# Substitutions in a minibinder against a DUF5615 protein

The target was a DUF5615 domain-containing protein from Alphaproteobacteria.

Target sequence: MRWLADECVPASLVAALRADGHDVLYVAEMAAGLSDAEVVTMAASDGRLLLTEDKDFGELTVRFGLAVPGLVLLRIDPANAKLQAARLKEAITRHGAELFGRYVVVDETRMRVRPLRPTS

Starting binder sequence: SKEDVKEVKKLFSEFVEAFAKEQEKALKKGKSFKEAIKIAKEATRGMRIEILKFLVEQKKYKVAEKLAKLFAVFSPESYEIYKELLKEQ

Predicted structure:
Amino acid sequence: MRWLADECVPASLVAALRADGHDVLYVAEMAAGLSDAEVVTMAASDGRLLLTEDKDFGELTVRFGLAVPGLVLLRIDPANAKLQAARLKEAITRHGAELFGRYVVVDETRMRVRPLRPTS
Amino acid sequence: SKEDVKEVKKLFSEFVEAFAKEQEKALKKGKSFKEAIKIAKEATRGMRIEILKFLVEQKKYKVAEKLAKLFAVFSPESYEIYKELLKEQ
């Protein structure tokens, strides 16, 4: 799948996605300190799922209707890299292409899914 | 450098603002979200080229390369255009 990972996503998680064959653009490799609006605009322009760990960013995206193709928020201790990778892989396996158009919150035990604002 | 980082952020922010204005304009005319993105990409192509051309002419190659990579997210040919501009120096 094609992803945009914001700069707060650990590099080890990006590496794990790439090892699984995903096409990941990682903001930290491109520029530092991009605004939420810039990150969302980049993801939308290239049809990429947005991966973040920042719940304030995720909540702003949903509450203000920022147009992102799909959003995955990880709410897992970033020190637990193995669990983050495992839970993200489980979300990808379970939902596949249905991640598009959805806001998915993944924590240690649960996955919460809600629709994003329609793009039509 | 810190000055290079500031210049990249300033120029990229100006581009994204222009892109967002074109996207909003298309949406107000009743275009779909997907069509509005396509229109915004086309409408801002000249701006991306002129920024890269100016930076290359000013010999600001580190800034130009970083922006070309960011612009390539919006339109993949942006990095190839940058490489062609370098050859013309």
């Amino acid at each position: 799948m094609r992803w945009l990972a914001d700069e707060c996503v650990p590099a080890s998680l990006v590496a794990a996605l790439r090892a699984d064959g995903h096409d990941v653009l990682y903001v930290a490799e491109m520029a530092a300190g991009l605004s939420d609006a810039e990150v969302v605009t980049m993801a939308a322009s290239d049809g990429r799922l947005l991966l973040t760990e920042d719940k304030d960013f995720g909540e702003l995206t949903v509450r203000f209707g920022l147009a992102v193709p799909g959003l995955v928020l990880l709410r897992i201790d970033p020190a637990n890299a193995k669990l983050q990778a495992a839970r993200l892989k489980e979300a990808i396996t379970r939902h596949g292409a249905e991640l598009f158009g959805r806001y998915v919150v993944v924590d240690e035990t649960r996955m919460r899914v809600r629709p994003l604002r329609p793009t039509s | 450098s810190k000055e290079d980082v500031k210049e990249v952020k300033k120029l990229f922010s100006e581009f994204v603002e222009a892109f967002a204005k074109e996207q909003e304009k298309a949406l107000k005319k009743g275009k779909s979200f997907k069509e509005a993105i396509k229109i915004a990409k086309e409408a801002t192509r000249g701006m991306r080229i002129e920024i890269l051309k100016f930076l290359v002419e000013q010999k600001k190659y580190k800034v130009a390369e970083k922006l070309a990579k960011l612009f390539a997210v919006f339109s993949p040919e942006s990095y190839e255009i940058y490489k062609e501009l370098l050859k013309e120096q």

All structures and binding effects described here came from computational prediction, not laboratory measurement.

1. The first candidate changed binder phenylalanine 12 to valine and phenylalanine 19 to tyrosine. It was predicted to bind far more weakly than the starting design, which remained the running best. On binder helix 1, Phe12 had packed against target Leu34, Glu38 and Met42, and Phe19 against Thr41. The variant could not be placed reliably. Valine may have been too small to cover that largely nonpolar patch, although the added hydroxyl at 19 could also have mattered.

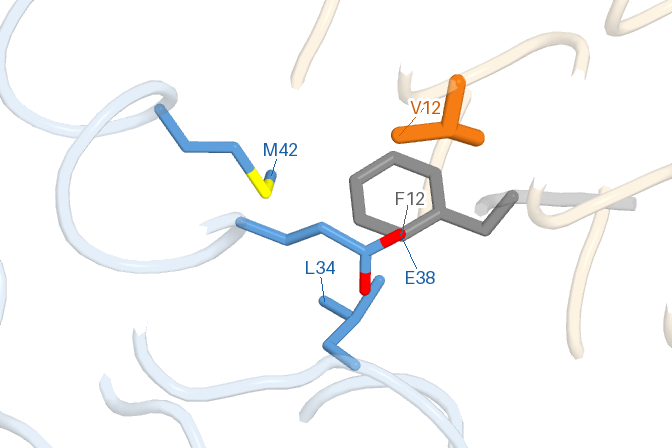
Binder phenylalanine 12 (gray) to valine (orange), with target Leu34, Glu38 and Met42 in blue. In every panel, a dashed line is a polar contact in that particular model; the description keeps to bonds found in a majority of the models.

2. For lysine 9 to tyrosine, the computed consequence was a large loss of binding. Lys9, on helix 1, had rested against target Gly33, and its replacement left no dependable model of the complex. Since glycine offers only backbone, a flexible lysine may have fitted along this target loop more easily than a rigid ring. Losing a positive charge near target Glu38 may have added to the cost.

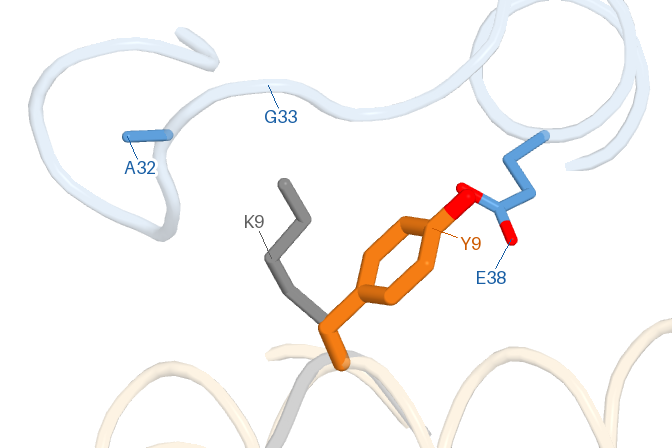
Lysine 9 to tyrosine, overlaid on the earlier pose beside target Ala32, Gly33 and Glu38.

3. Phenylalanine 33 to leucine, with leucine 70 to proline, came out far worse than the running best in the prediction. Phe33 on helix 2 had contacted target Ala67 and Thr119, while Leu70 on helix 3 had covered Met30, Ala31 and Met42. No trustworthy arrangement emerged. Proline was the likelier cause because it interrupts a helix's backbone hydrogen bonds, but neither substitution was tested alone.

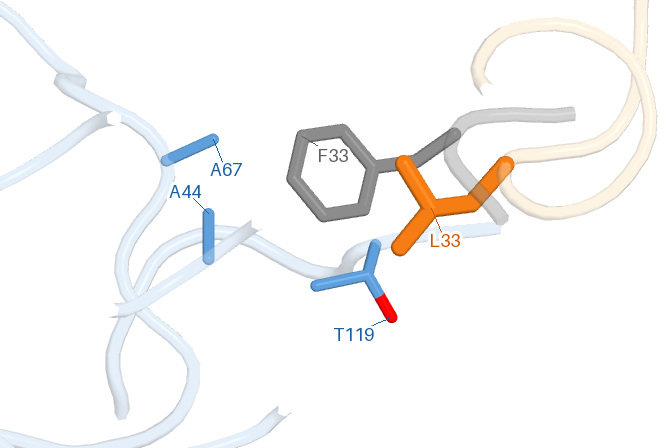
Phenylalanine 33 to leucine, overlaid on the earlier pose beside target Ala44, Ala67 and Thr119.

4. When it came to lysine 34 to glutamate, predicted binding improved, and this candidate became the running best. Neither side chain at this helix 2 position made steady contact with the target, and neighbouring Phe33 lost its contact with target Thr119. The contacts did not explain the gain, though the charge reversal may have acted at a distance.

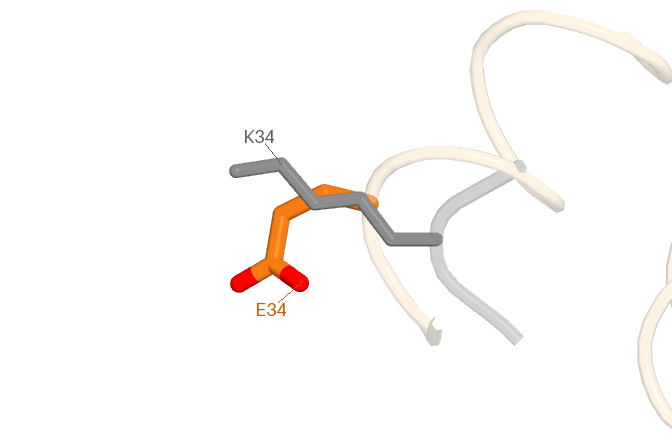
Lysine 34 to glutamate, with no target residue near enough to be drawn.

5. Relative to the running best, valine 16 to arginine with alanine 20 to tyrosine gave a much poorer predicted binder. Val16 had sat against target Glu38 and Thr41, whereas Ala20, a turn further along helix 1, had no regular partner. The variant's placement was uncertain. Two bulky side chains on the same helical face may have crowded the target.

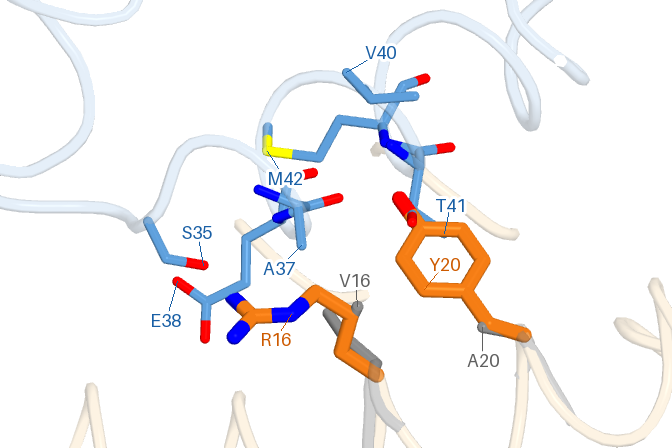
Valine 16 to arginine and alanine 20 to tyrosine, overlaid on the earlier pose near target Glu38, Thr41 and Met42.

6. The next candidate combined phenylalanine 33 to threonine with phenylalanine 74 to serine, and was expected to bind far more weakly than the running best. Phe33 had touched target Ala67, and Phe74 on helix 3 had lain across Thr41, Met42 and Ser45. No convincing complex was found. A small polar serine plausibly left that stretch of target helix uncovered, but its effect could not be separated from the threonine's.

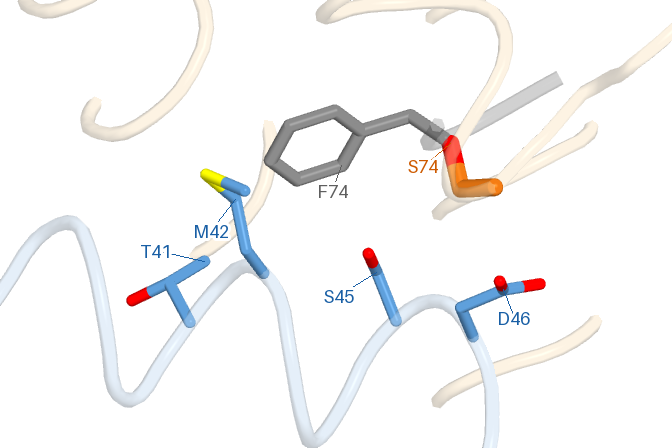
Phenylalanine 74 to serine, with target Thr41, Met42, Ser45 and Asp46.

7. The modelled consequence of isoleucine 37 to valine was a loss of binding. Ile37 on helix 2 had reached both target Ala44 and Ser45, while valine, one carbon smaller, kept only Ser45. On helix 1, Lys9 also lost its packing against target Gly33, and Phe12 against Glu38. Isoleucine's extra reach therefore seemed to help seat the binder as a whole.

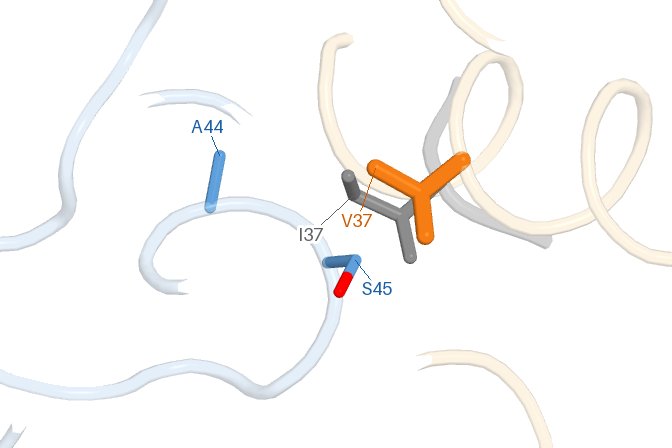
Isoleucine 37 to valine, with target Ala44 and Ser45.

8. Lysine 31 to valine, paired with lysine 66 to arginine, ranked below the running best in predicted binding. Binder position 31 lay in a loop and had no steady target contact in either form. At position 66 on helix 3, lysine and arginine both merely grazed target Met30. These contacts offered no explanation for the decline.

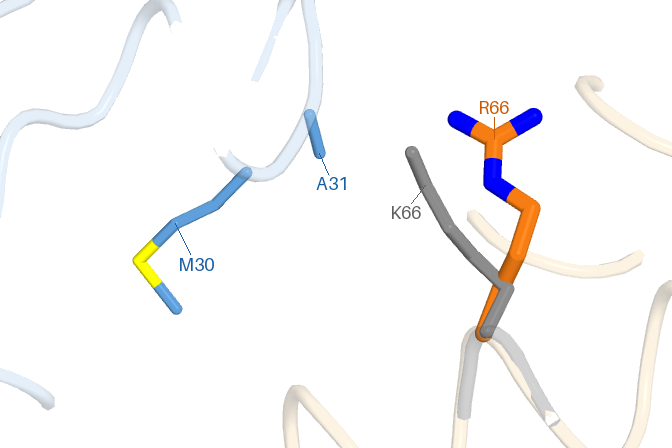
Lysine 66 to arginine, with target Met30 and Ala31.

9. With valine 16 to lysine and isoleucine 37 to tyrosine, computed binding became much worse. Val16 had fitted against target Glu38 and Thr41, and Ile37 against Ala44 and Ser45, but the new contacts could not be assigned. Either larger residue could have overfilled its site. As with arginine earlier, a positive charge at 16 did not rescue the candidate, despite the nearby target glutamate.

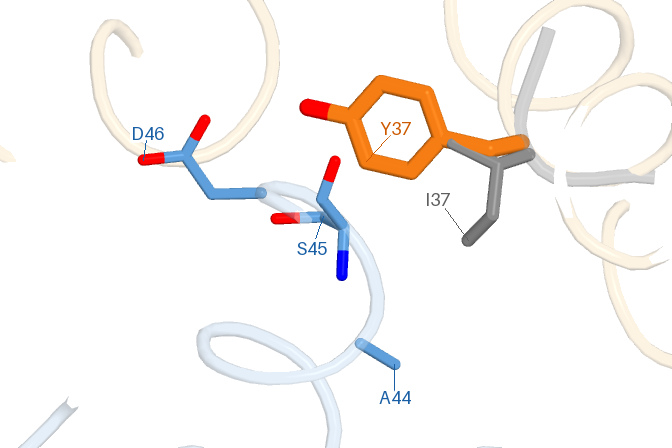
Isoleucine 37 to tyrosine, overlaid on the earlier pose beside target Ala44, Ser45 and Asp46.

10. Compared with the running best, phenylalanine 12 to arginine plus phenylalanine 19 to histidine made a far poorer binder in the model, with no reliable bound position. Phe12 had covered target Leu34, Glu38 and Met42, and Phe19 in the running best had reached Thr41 and Ser45. Burying arginine's charge against leucine and methionine would probably have been costly, and histidine offered a smaller, more polar ring.

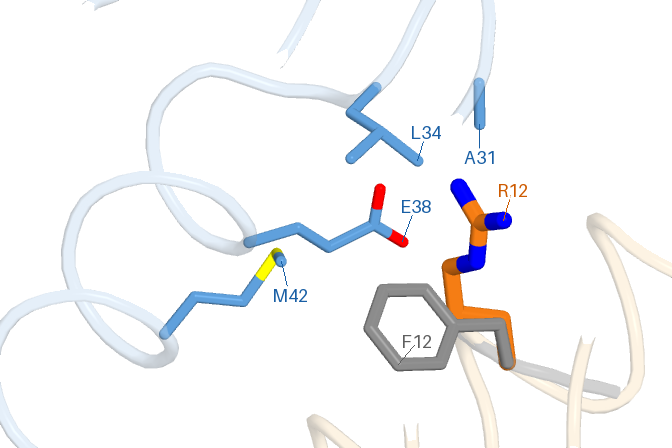
Phenylalanine 12 to arginine, overlaid on the earlier pose beside target Ala31, Leu34, Glu38 and Met42.

11. Another candidate changed phenylalanine 19 to lysine and phenylalanine 33 to tryptophan. It was predicted to bind much more weakly than the running best, and its geometry was unresolved. Lysine put a charge where a ring had met target Thr41 and Ser45, while tryptophan added bulk beside Ala67. All three replacements of Phe19 had now fared badly, suggesting that the ring mattered, although each had come with a second substitution.

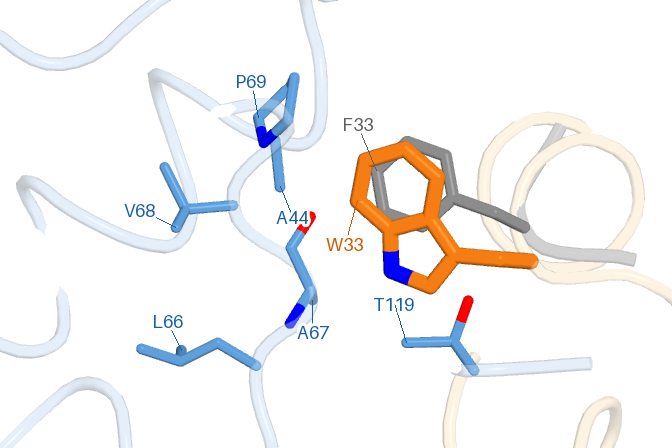
Phenylalanine 33 to tryptophan, overlaid on the earlier pose near target Ala44, Ala67, Pro69 and Thr119.

12. Isoleucine 37 to leucine and valine 73 to alanine together brought a large predicted loss and no credible docking. Val73 on helix 3 had nestled among target Leu25, Met42 and Asp46, a space alanine probably underfilled. Leucine matched isoleucine in size but branched differently, so the fit against target Ala44 and Ser45 may also have suffered.

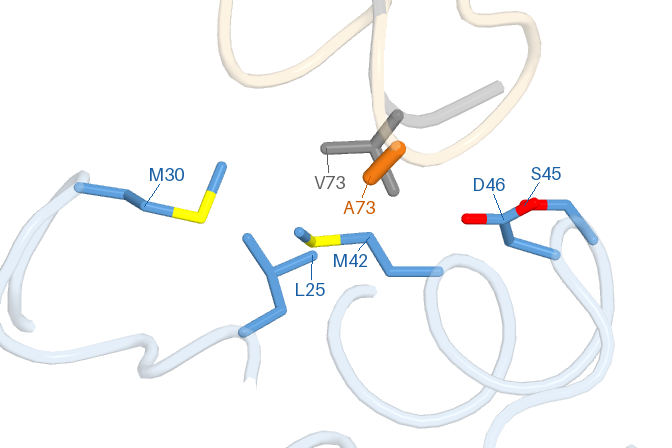
Valine 73 to alanine, with target Leu25, Met30, Met42, Ser45 and Asp46.

13. Valine 5 to glutamate, with phenylalanine 33 to asparagine, came out far better than the running best in computed binding, and both were carried forward. Val5 on helix 1 had lacked a steady partner, whereas Glu5 brushed target Ala32. Asn33 kept the contact with target Ala67, and binder Leu70 regained the packing against target Ala31 seen in the starting design. Position 33 evidently did not need a ring. A small amide may have suited the target's loops there, but the gain belonged to the pair.

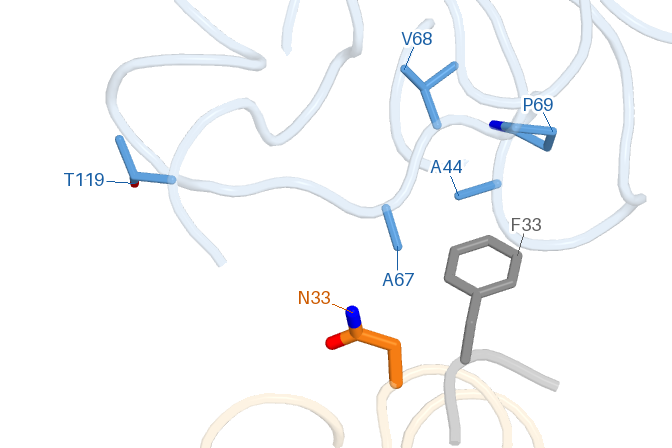
Phenylalanine 33 to asparagine, with target Ala44, Ala67, Val68, Pro69 and Thr119.

14. As for isoleucine 37 to glutamine, predicted binding got worse. Glutamine only skimmed target Ala44 and Ser45, where isoleucine had packed, and binder Asn33 lost its contact with target Ala67. Together with the valine result, this suggested that the site favored both isoleucine's size and its nonpolar, branched shape.

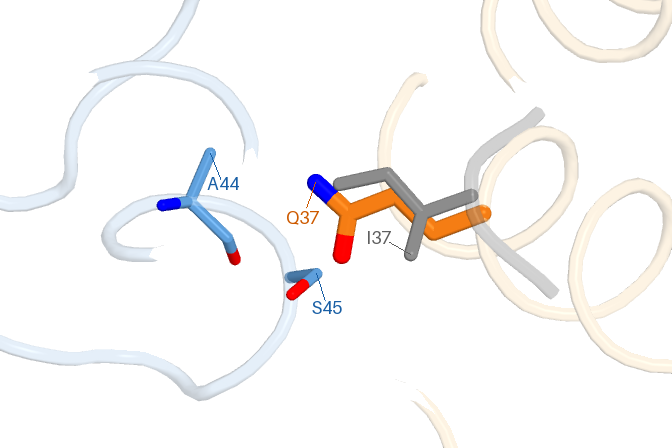
Isoleucine 37 to glutamine, with target Ala44 and Ser45.

15. Against the running best, phenylalanine 15 to leucine with valine 73 to alanine produced a much weaker predicted binder that could not be positioned with confidence. Phe15 on helix 1 had made no steady target contact, though it may have supported the binder's fold. Alanine again shortened the side chain facing target Leu25, Met42 and Asp46. Its presence in two large losses strengthened the case against it without isolating it.

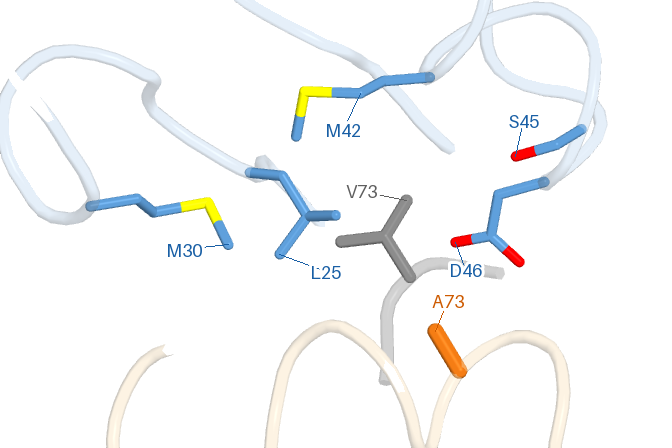
Valine 73 to alanine, overlaid on the earlier pose near target Leu25, Met30, Met42 and Asp46.

16. A candidate carrying methionine 47 to isoleucine and valine 73 to isoleucine was expected to bind more weakly than the running best. Position 47 on helix 2 had no regular target partner before or after. Ile73 kept target Leu25 and Asp46 but exchanged Met42 for Met30. The extra carbon may have shifted the fit unfavorably, or the substitution at 47 may have disturbed the binder internally.

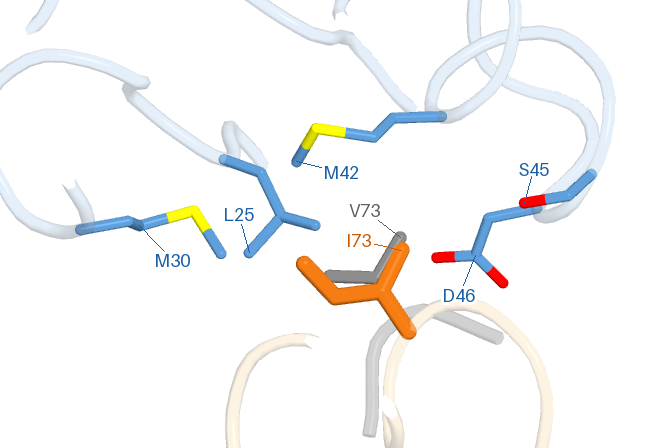
Valine 73 to isoleucine, with target Leu25, Met30, Met42, Ser45 and Asp46.

17. For alanine 20 to isoleucine with lysine 38 to glutamate, the predicted consequence was a gain in binding, and both were kept. Ile20 lightly touched target Thr41, which alanine had not steadily reached, perhaps extending the nonpolar face of helix 1. Binder position 38 on helix 2 made no steady target contact in either form. So faint a new contact explained little, and neither substitution could take sole credit.

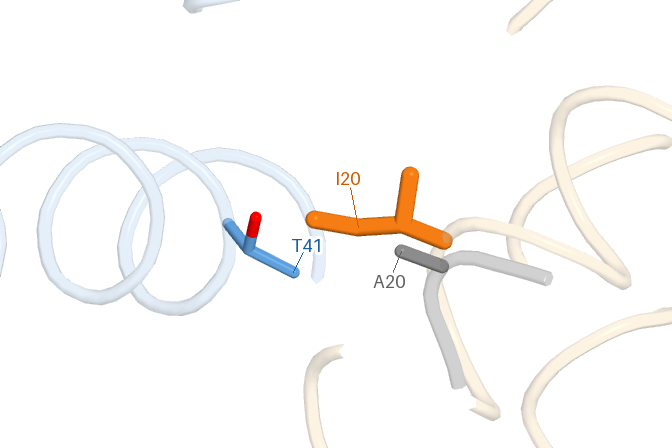
Alanine 20 to isoleucine, with target Thr41.

Candidate 17 was the best overall, with a confidently modelled interface and far better predicted binding than the start. It carried valine 5 to glutamate, alanine 20 to isoleucine, phenylalanine 33 to asparagine, lysine 34 to glutamate and lysine 38 to glutamate.

Final binder sequence: SKEDEKEVKKLFSEFVEAFIKEQEKALKKGKSNEEAIEIAKEATRGMRIEILKFLVEQKKYKVAEKLAKLFAVFSPESYEIYKELLKEQ

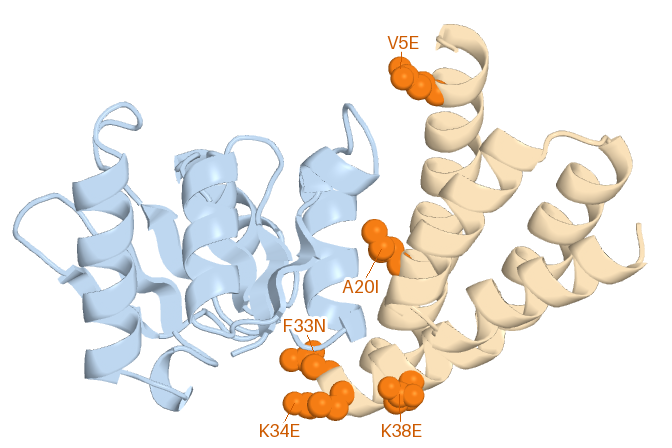
The whole final complex, with the target pale blue, the binder pale orange and side chains that differ from the start as orange spheres.

The predictions favored nonpolar coverage of the target helix from Glu38 to Asp46 and its surroundings. In the final model, binder Phe12 and Phe74 laid aromatic rings against target Met42, while Phe19 and compact Val16 covered target Thr41. Aliphatic side chains completed the surface, with binder Ile37 on target Ala44 and Ser45, Leu70 on Met30 and Ala31, and Val73 among Leu25, Met42 and Asp46.

Polar residues complemented this packing. Binder Lys9 formed a salt bridge with target Glu38, to which binder Ser13 was hydrogen bonded. Further hydrogen bonds joined binder Lys41 to the backbone of target Ser45, and binder Asn33 to target Thr119. The favored design also held isoleucine at 20 and glutamates at 5, 34 and 38, although only Glu34 was tested alone.

The predictions argued most directly against tyrosine at binder position 9 and valine or glutamine at 37. Paired substitutions also cautioned against proline at 70, positive charges at 12, 16 or 19, smaller residues at 12 or 74, and resizing Val73.